A cysteine on a surface helix, flanked by basic and nonpolar side chains, marks this site on the bacterial enzyme 2-amino-4-hydroxy-6-hydroxymethyldihydropteridine pyrophosphokinase. The binder is a 117-residue nanobody, numbered sequentially along its chain and not by an antibody scheme. However believable, all structures and binding effects here are computed, not measured.

The target sequence: MNNCIIGIGSNINPEQNIRKMICLLSKDHLVRKHSSWIKTAPIGITDQDNFLNGALRLETQHSREEFNQYLKQLEDRMGRDRSLPKFGPRIIDLDIVVWNGEIVDEDYHTRDFLKNSVDQLL

The starting nanobody: QWQLVESGGGLVQAGGSLRLSCTASGFTFSTVAFGWYRQTAGNEREWVAFITQNGFTLYADSVKGRFTISRDNAKNTVYLQMNSLKPEDTAVYYCAAQSPDDDGESWGQGTPVTVSS

Backbone model:
Amino acid sequence: MNNCIIGIGSNINPEQNIRKMICLLSKDHLVRKHSSWIKTAPIGITDQDNFLNGALRLETQHSREEFNQYLKQLEDRMGRDRSLPKFGPRIIDLDIVVWNGEIVDEDYHTRDFLKNSVDQLL
Amino acid sequence: QWQLVESGGGLVQAGGSLRLSCTASGFTFSTVAFGWYRQTAGNEREWVAFITQNGFTLYADSVKGRFTISRDNAKNTVYLQMNSLKPEDTAVYYCAAQSPDDDGESWGQGTPVTVSS
Repeated sequence: MNNCIIGIGSNINPEQNIRKMICLLSKDHLVRKHSSWIKTAPIGITDQDNFLNGALRLETQHSREEFNQYLKQLEDRMGRDRSLPKFGPRIIDLDIVVWNGEIVDEDYHTRDFLKNSVDQLL
Repeated sequence: QWQLVESGGGLVQAGGSLRLSCTASGFTFSTVAFGWYRQTAGNEREWVAFITQNGFTLYADSVKGRFTISRDNAKNTVYLQMNSLKPEDTAVYYCAAQSPDDDGESWGQGTPVTVSS
């Protein structure tokens, strides 16, 4: 079993899509904890779309490479199971941030919201 | 086809408690996630709590620490224990089922909850 913290983002129906993602993820992996969730507006736009960001701690039998592929397939499934928008919407974004206690995503050091979310789960 | 029936709503004074139940019939209860939602007149339905197939729970910030979602797979029932109720918790409460194999949600008819000050 490998311990992982993933970063999560969504700006299309984010509350519903994050719950759907957790439902799907829970079929194959052990979700242990979640961070608080942060609602943010898109930068430089007065658009009404909300972003929701957070992190999950989980356990998986996959290697890091296999789990990264699993997350990409999950992102693709969620995009294919819903109407495809023309302008590249972010139904769900999933990134491995911590793997077996090691920070593996440099965005942890440069994005305050990600650092704050991940630090809740360390 | 899923059928979801909520019960347990009613009138309660602020600071009181209620337990809502959602009984599901149809497919395999244990493979489905559930949520509780609420709606006040003239407003959109607001998510309250969520429970996965494996018992992992999520709560809206407005109810965290006061509400507890749980499930009893033997009784095909999801519960929402609501403690320390406030007048702002007044709403019609809905149960919803989310299958990992389906994009849609199945909804109950709702149970009204009134919290008087």

Each trial makes one swap in the nanobody and is compared with the reference, the best design so far.

L58 in CDR2 rests against the target's I22 and H34. What does L58S do? It is predicted to impair binding severely. No reliable complex emerges, but serine is probably too small and polar to cover the surface that leucine does.

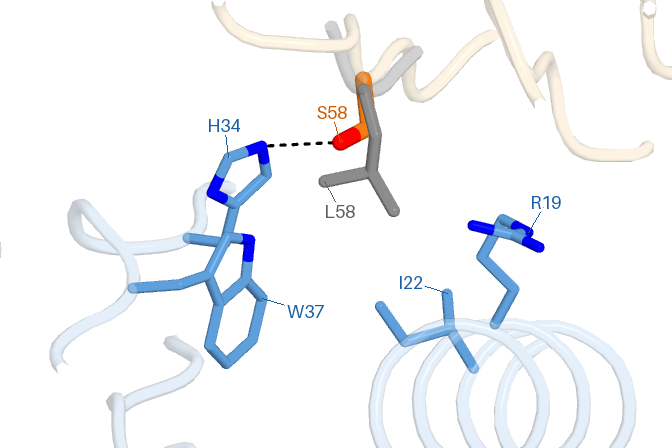
L58S is shown with the old side chain in gray, the new one in orange, and target residues R19, I22, H34 and W37 in blue. Here and below, any dashes link polar atoms that lie close in one sampled model; a bond that most other predictions lack is treated as absent in the text.

D101 in CDR3 forms a salt bridge with the target's K27. How does D101W fare? This variant is predicted to bind more weakly. Its position on the target is uncertain, though losing the charge that pairs with the lysine is a likely cause.

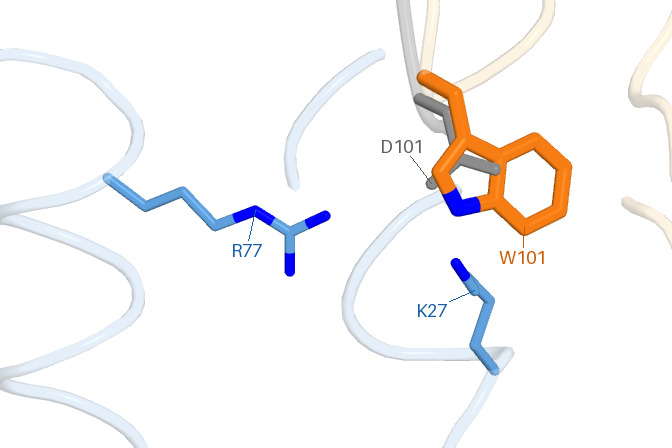
D101W is shown beside target residues K27 and R77.

N54 in CDR2 only grazes the target's S26. What follows from N54L? The swap is predicted to diminish binding. There is no dependable structure for the variant, and so faint an original contact does not explain the loss.

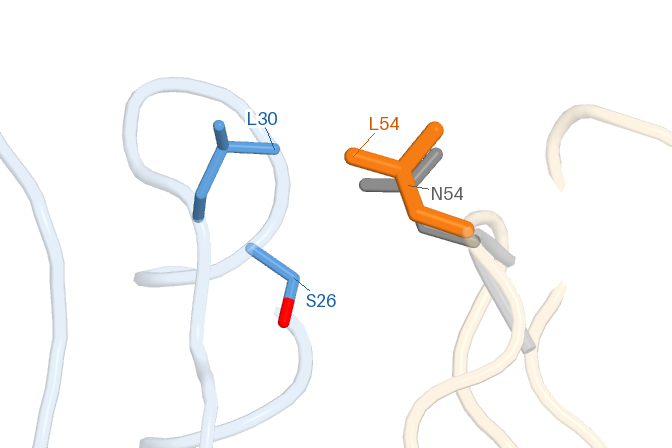
N54L appears with target residues S26 and L30.

Q98 in CDR3 lies against the target's K20. What is the effect of Q98L? It is predicted to improve binding, and this design becomes the reference. Leucine keeps the K20 contact and also reaches the target's C23. A nonpolar side chain plausibly suits both the cysteine and the hydrocarbon stem of the lysine.

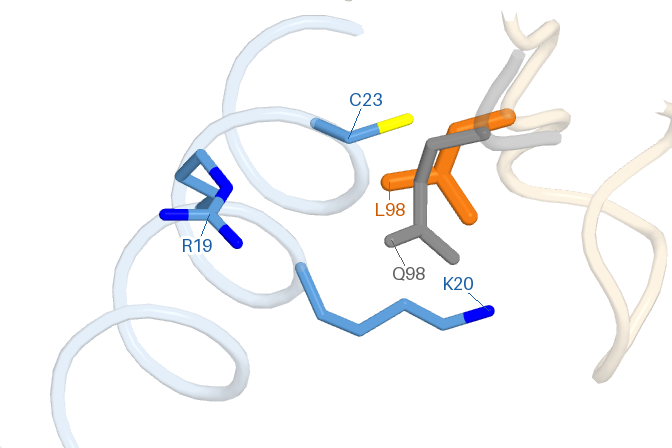
Q98L is shown with target residues R19, K20 and C23.

P100 in CDR3 touches the target's C23, L24 and K27, and its backbone hydrogen-bonds to R77. How does P100F compare? The variant is predicted to bind more weakly. Phenylalanine meets the target's K20, C23 and L24, but the R77 bond is gone. The binder's F50 and T52 gain contacts, while its Q53 loses a hydrogen bond to the target's C23 and its L98 loses both partners. The large ring may reseat the loop.

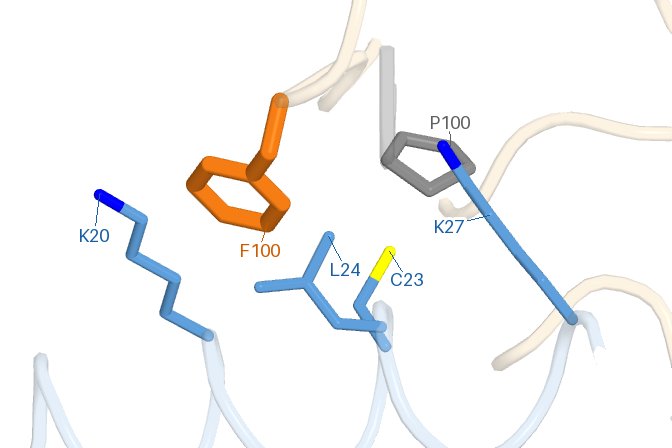
P100F is shown among target residues K20, C23, L24 and K27.

What about P100A, which puts a methyl group where proline meets those same target residues? This swap is predicted to impair binding. Alanine retains the target's L24 and K27 but gives up C23 and R77, and the binder's Q53 bond and L98 contact with K20 disappear. Since a small residue suffers as well as a large one, proline's hold on the backbone may be what matters.

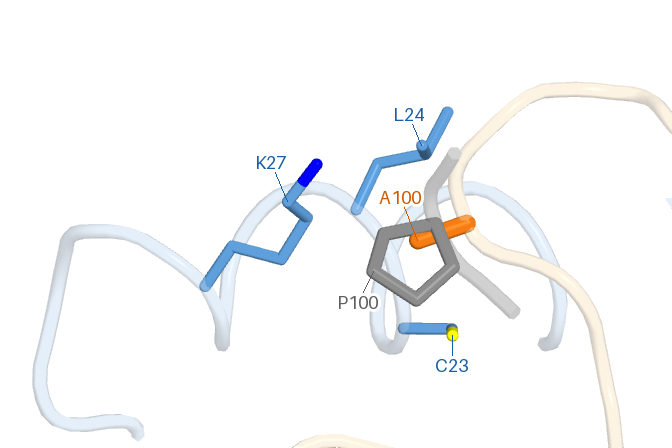
P100A appears with target residues C23, L24 and K27.

The binder's L98 now sits against the target's K20 and C23. What does L98E bring? It is predicted to diminish binding sharply. Glutamate leaves those partners for a salt bridge with the target's R19. The binder's A33 and Q53 also lose C23, and its D102 loses a backbone hydrogen bond to K20. One new charge pair apparently cannot repay that disruption.

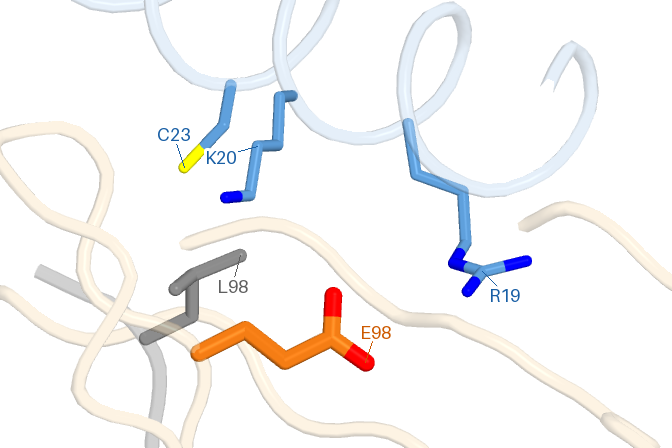
L98E is shown beside target residues R19, K20 and C23.

D101Q exchanges the acid paired with the target's K27 for a neutral amide. How does binding respond? The variant is predicted to bind far more weakly. It cannot be placed with confidence, but the result suggests that polarity alone is no substitute for the negative charge.

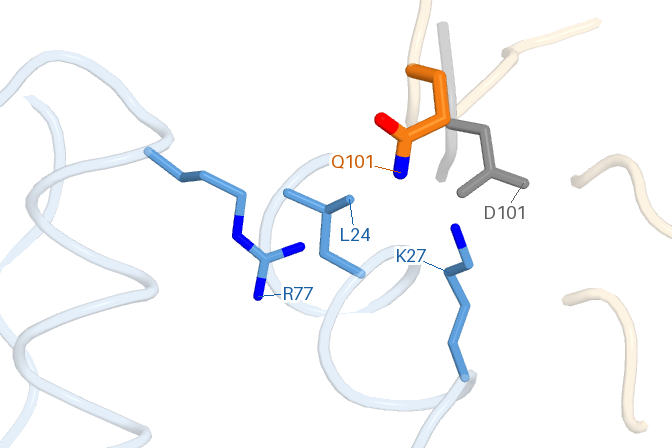
D101Q appears with target residues L24, K27 and R77.

P100E puts an acid where proline contacts the target's C23, L24, K27 and R77. What happens? The swap is predicted to impair binding. Glutamate touches L24 and forms a salt bridge with K27, but the binder's D101 loses its own, so the bridge merely changes hands. The R77 bond, the binder's Q53 bond and its L98 contact with K20 vanish again, consistent with a loop that depends on proline.

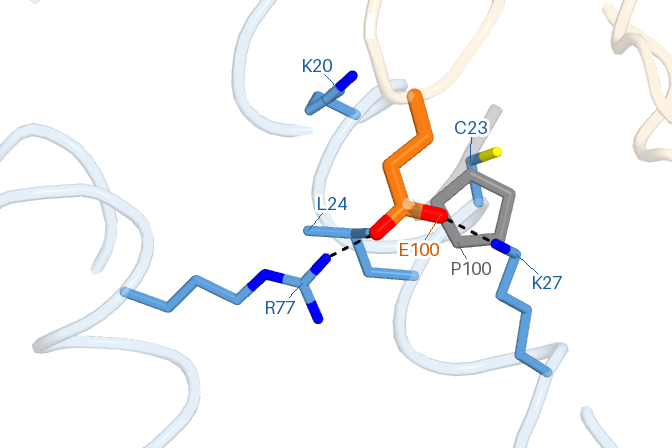
P100E is shown among target residues K20, C23, L24, K27 and R77.

Q53 in CDR2 hydrogen-bonds to the backbone of the target's C23. Where does Q53Y lead? It is predicted to diminish binding greatly. Tyrosine instead lies against the target's S26 and bonds to its backbone, while the binder's N54 loses its own bond there and L98 parts from the target's K20. The ring seems unable to fit where glutamine reaches.

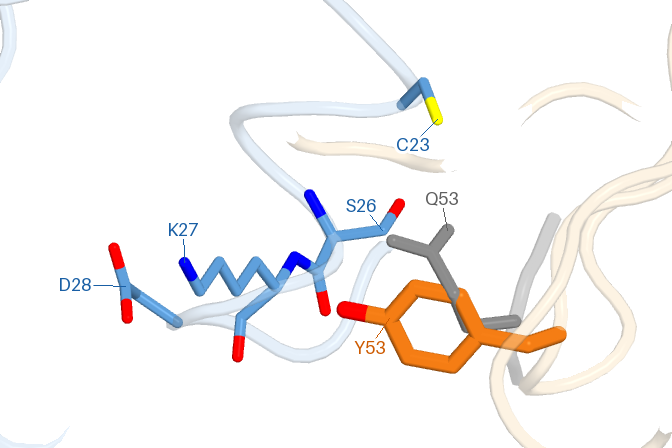
Q53Y appears with target residues C23, S26, K27 and D28.

How does D101M fare, with a flexible nonpolar chain replacing the partner of the target's K27? This design is predicted to bind much more weakly. Methionine settles against the target's L24 and R77, and the binder's F50 and T52 gain contacts as its N54 and L98 lose theirs. The new packing does not appear to make up for the salt bridge.

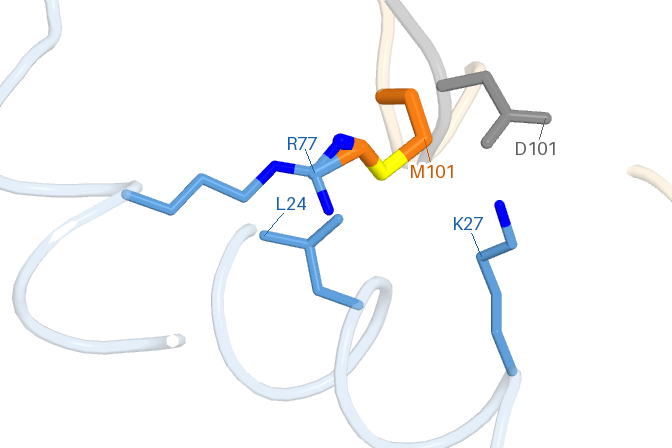
D101M is shown beside target residues L24, K27 and R77.

F50 in CDR2 presses against the target's R19 and I22 in the reference. What does the added hydroxyl of F50Y do? It is predicted to impair binding severely. No trustworthy arrangement is available to show why, though the hydroxyl may lack room or a bonding partner.

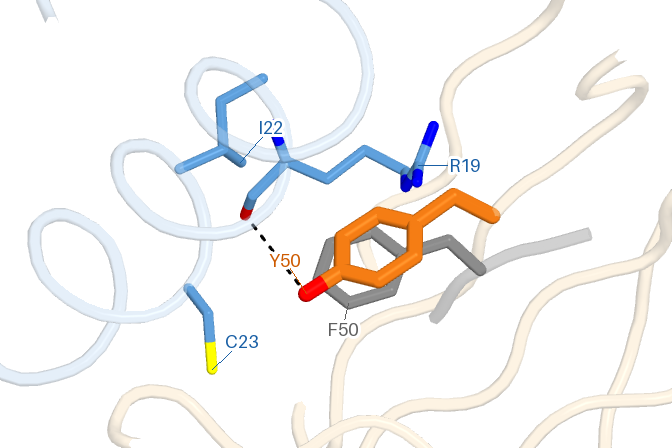
F50Y appears with target residues R19, I22 and C23.

D101F offers the target's K27 an aromatic ring in place of its salt bridge. What is the result? The swap is predicted to diminish binding steeply. Phenylalanine does lie against K27, while the binder's L98 slips off the target's C23. Touching the lysine seems to count for much less than complementing its charge.

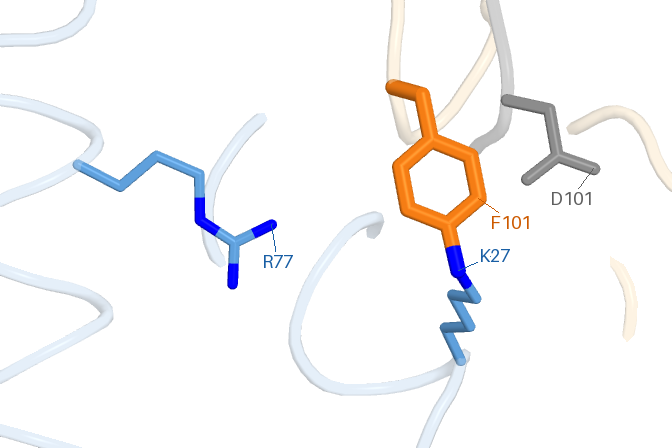
D101F is shown with target residues K27 and R77.

What comes of P100Q, which sets a neutral polar chain at proline's contact with the target's C23, L24, K27 and R77? The variant is predicted to bind more weakly. Glutamine keeps only L24 and K27. The binder's F50 and T52 pick up contacts, but its Q53 and N54 lose hydrogen bonds and its L98 leaves the target's K20. Loop shape is again the likely issue.

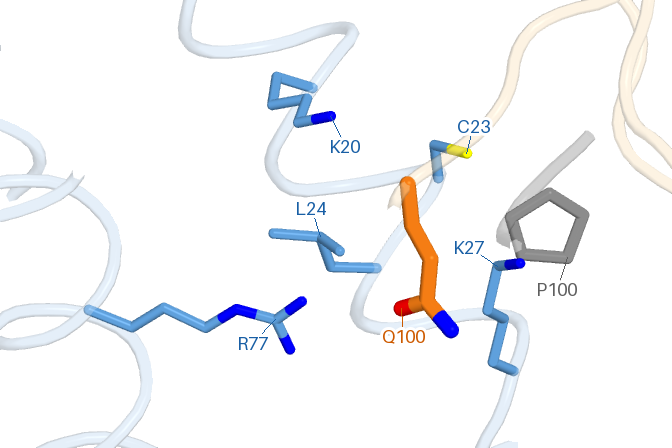
P100Q appears among target residues K20, C23, L24, K27 and R77.

F56 in CDR2 covers the target's I22, its strand residues V31, R32, K33 and H34, and the target's own L56. How does F56L compare? It is predicted to boost binding, and it joins Q98L in the reference. Leucine touches just V31, K33 and H34, and the binder's N54 loses its bond to the target's S26. However, the binder's T57 gains a backbone hydrogen bond to H34, so the smaller side chain may let CDR2 settle closer to the strand.

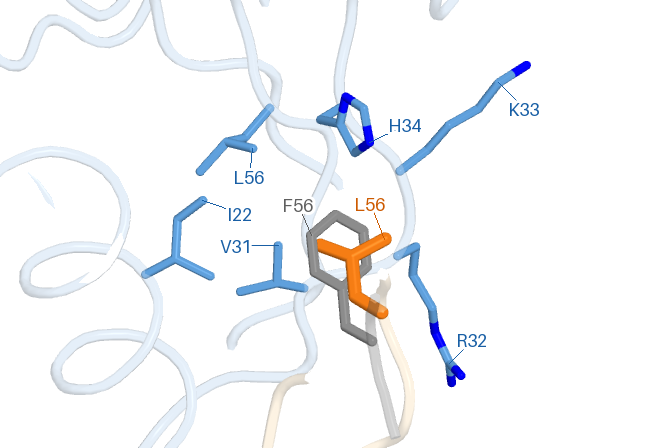
F56L is shown with target residues I22, V31, R32, K33 and H34.

L98W enlarges the side chain resting on the target's K20 and C23. What does that do? It is predicted to impair binding. Tryptophan touches the same residues, so the contacts do not explain the difference. Leucine may simply fit the space better.

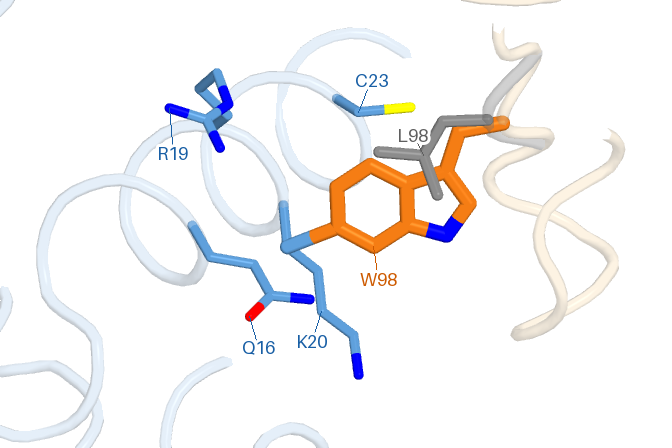
L98W appears beside target residues Q16, R19, K20 and C23.

A33 in CDR1 sits against the target's C23. What is the effect of A33M? The variant is predicted to bind far more weakly. Methionine reaches the target's I22 as well as C23, and other contacts shift. The target's R19 leaves the binder's W47 for Y37 and E105, and the binder's N54 bonds to the backbone of the target's V31. The longer chain probably pushes a close-fitting interface out of position.

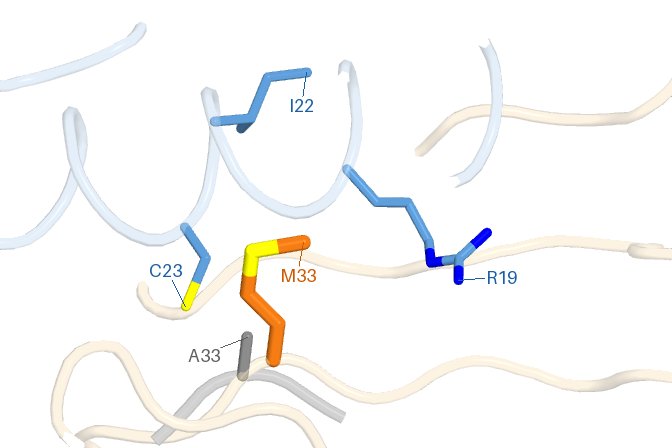
A33M is shown with target residues R19, I22 and C23.

The best design overall carries Q98L and F56L. It is predicted to bind far more tightly than the start, and its interface is modelled with confidence.

Its sequence: QWQLVESGGGLVQAGGSLRLSCTASGFTFSTVAFGWYRQTAGNEREWVAFITQNGLTLYADSVKGRFTISRDNAKNTVYLQMNSLKPEDTAVYYCAALSPDDDGESWGQGTPVTVSS

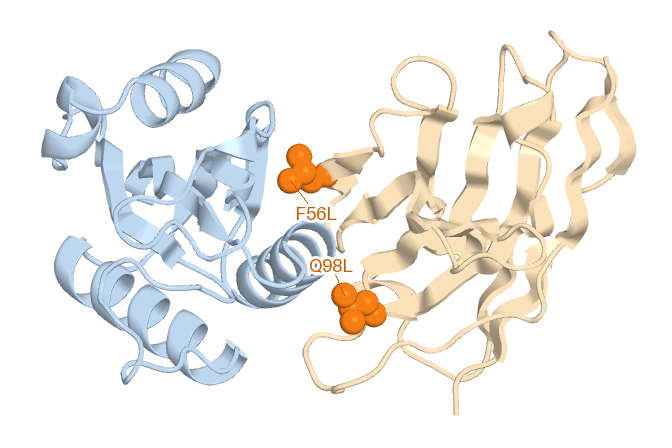
The whole final complex shows the target in pale blue and the binder in pale orange, with the binder's changed side chains, L56 and L98, as orange spheres.

The predictions favor a binder that fits closely around the target's C23, using a small A33, a medium nonpolar L98, a rigid P100 and a Q53 that bonds to the cysteine's backbone. On one side, the target's K27 calls for a negative charge, supplied by D101. On the other, the target's R19 rests against the binder's aromatic W47 and F50 and hydrogen-bonds to its Y37. Along the target's strand, the predictions prefer leucines at binder positions 56 and 58, with the T57 backbone bonding to the target's H34.

They argue against added bulk at binder positions 33, 53 and 98, an acid at 98, a hydroxyl on F50, leucine at 54 and serine at 58, as well as every tested replacement for P100 or D101. A new contact or salt bridge is a poor guide by itself here, and should be weighed against what it displaces elsewhere in the interface.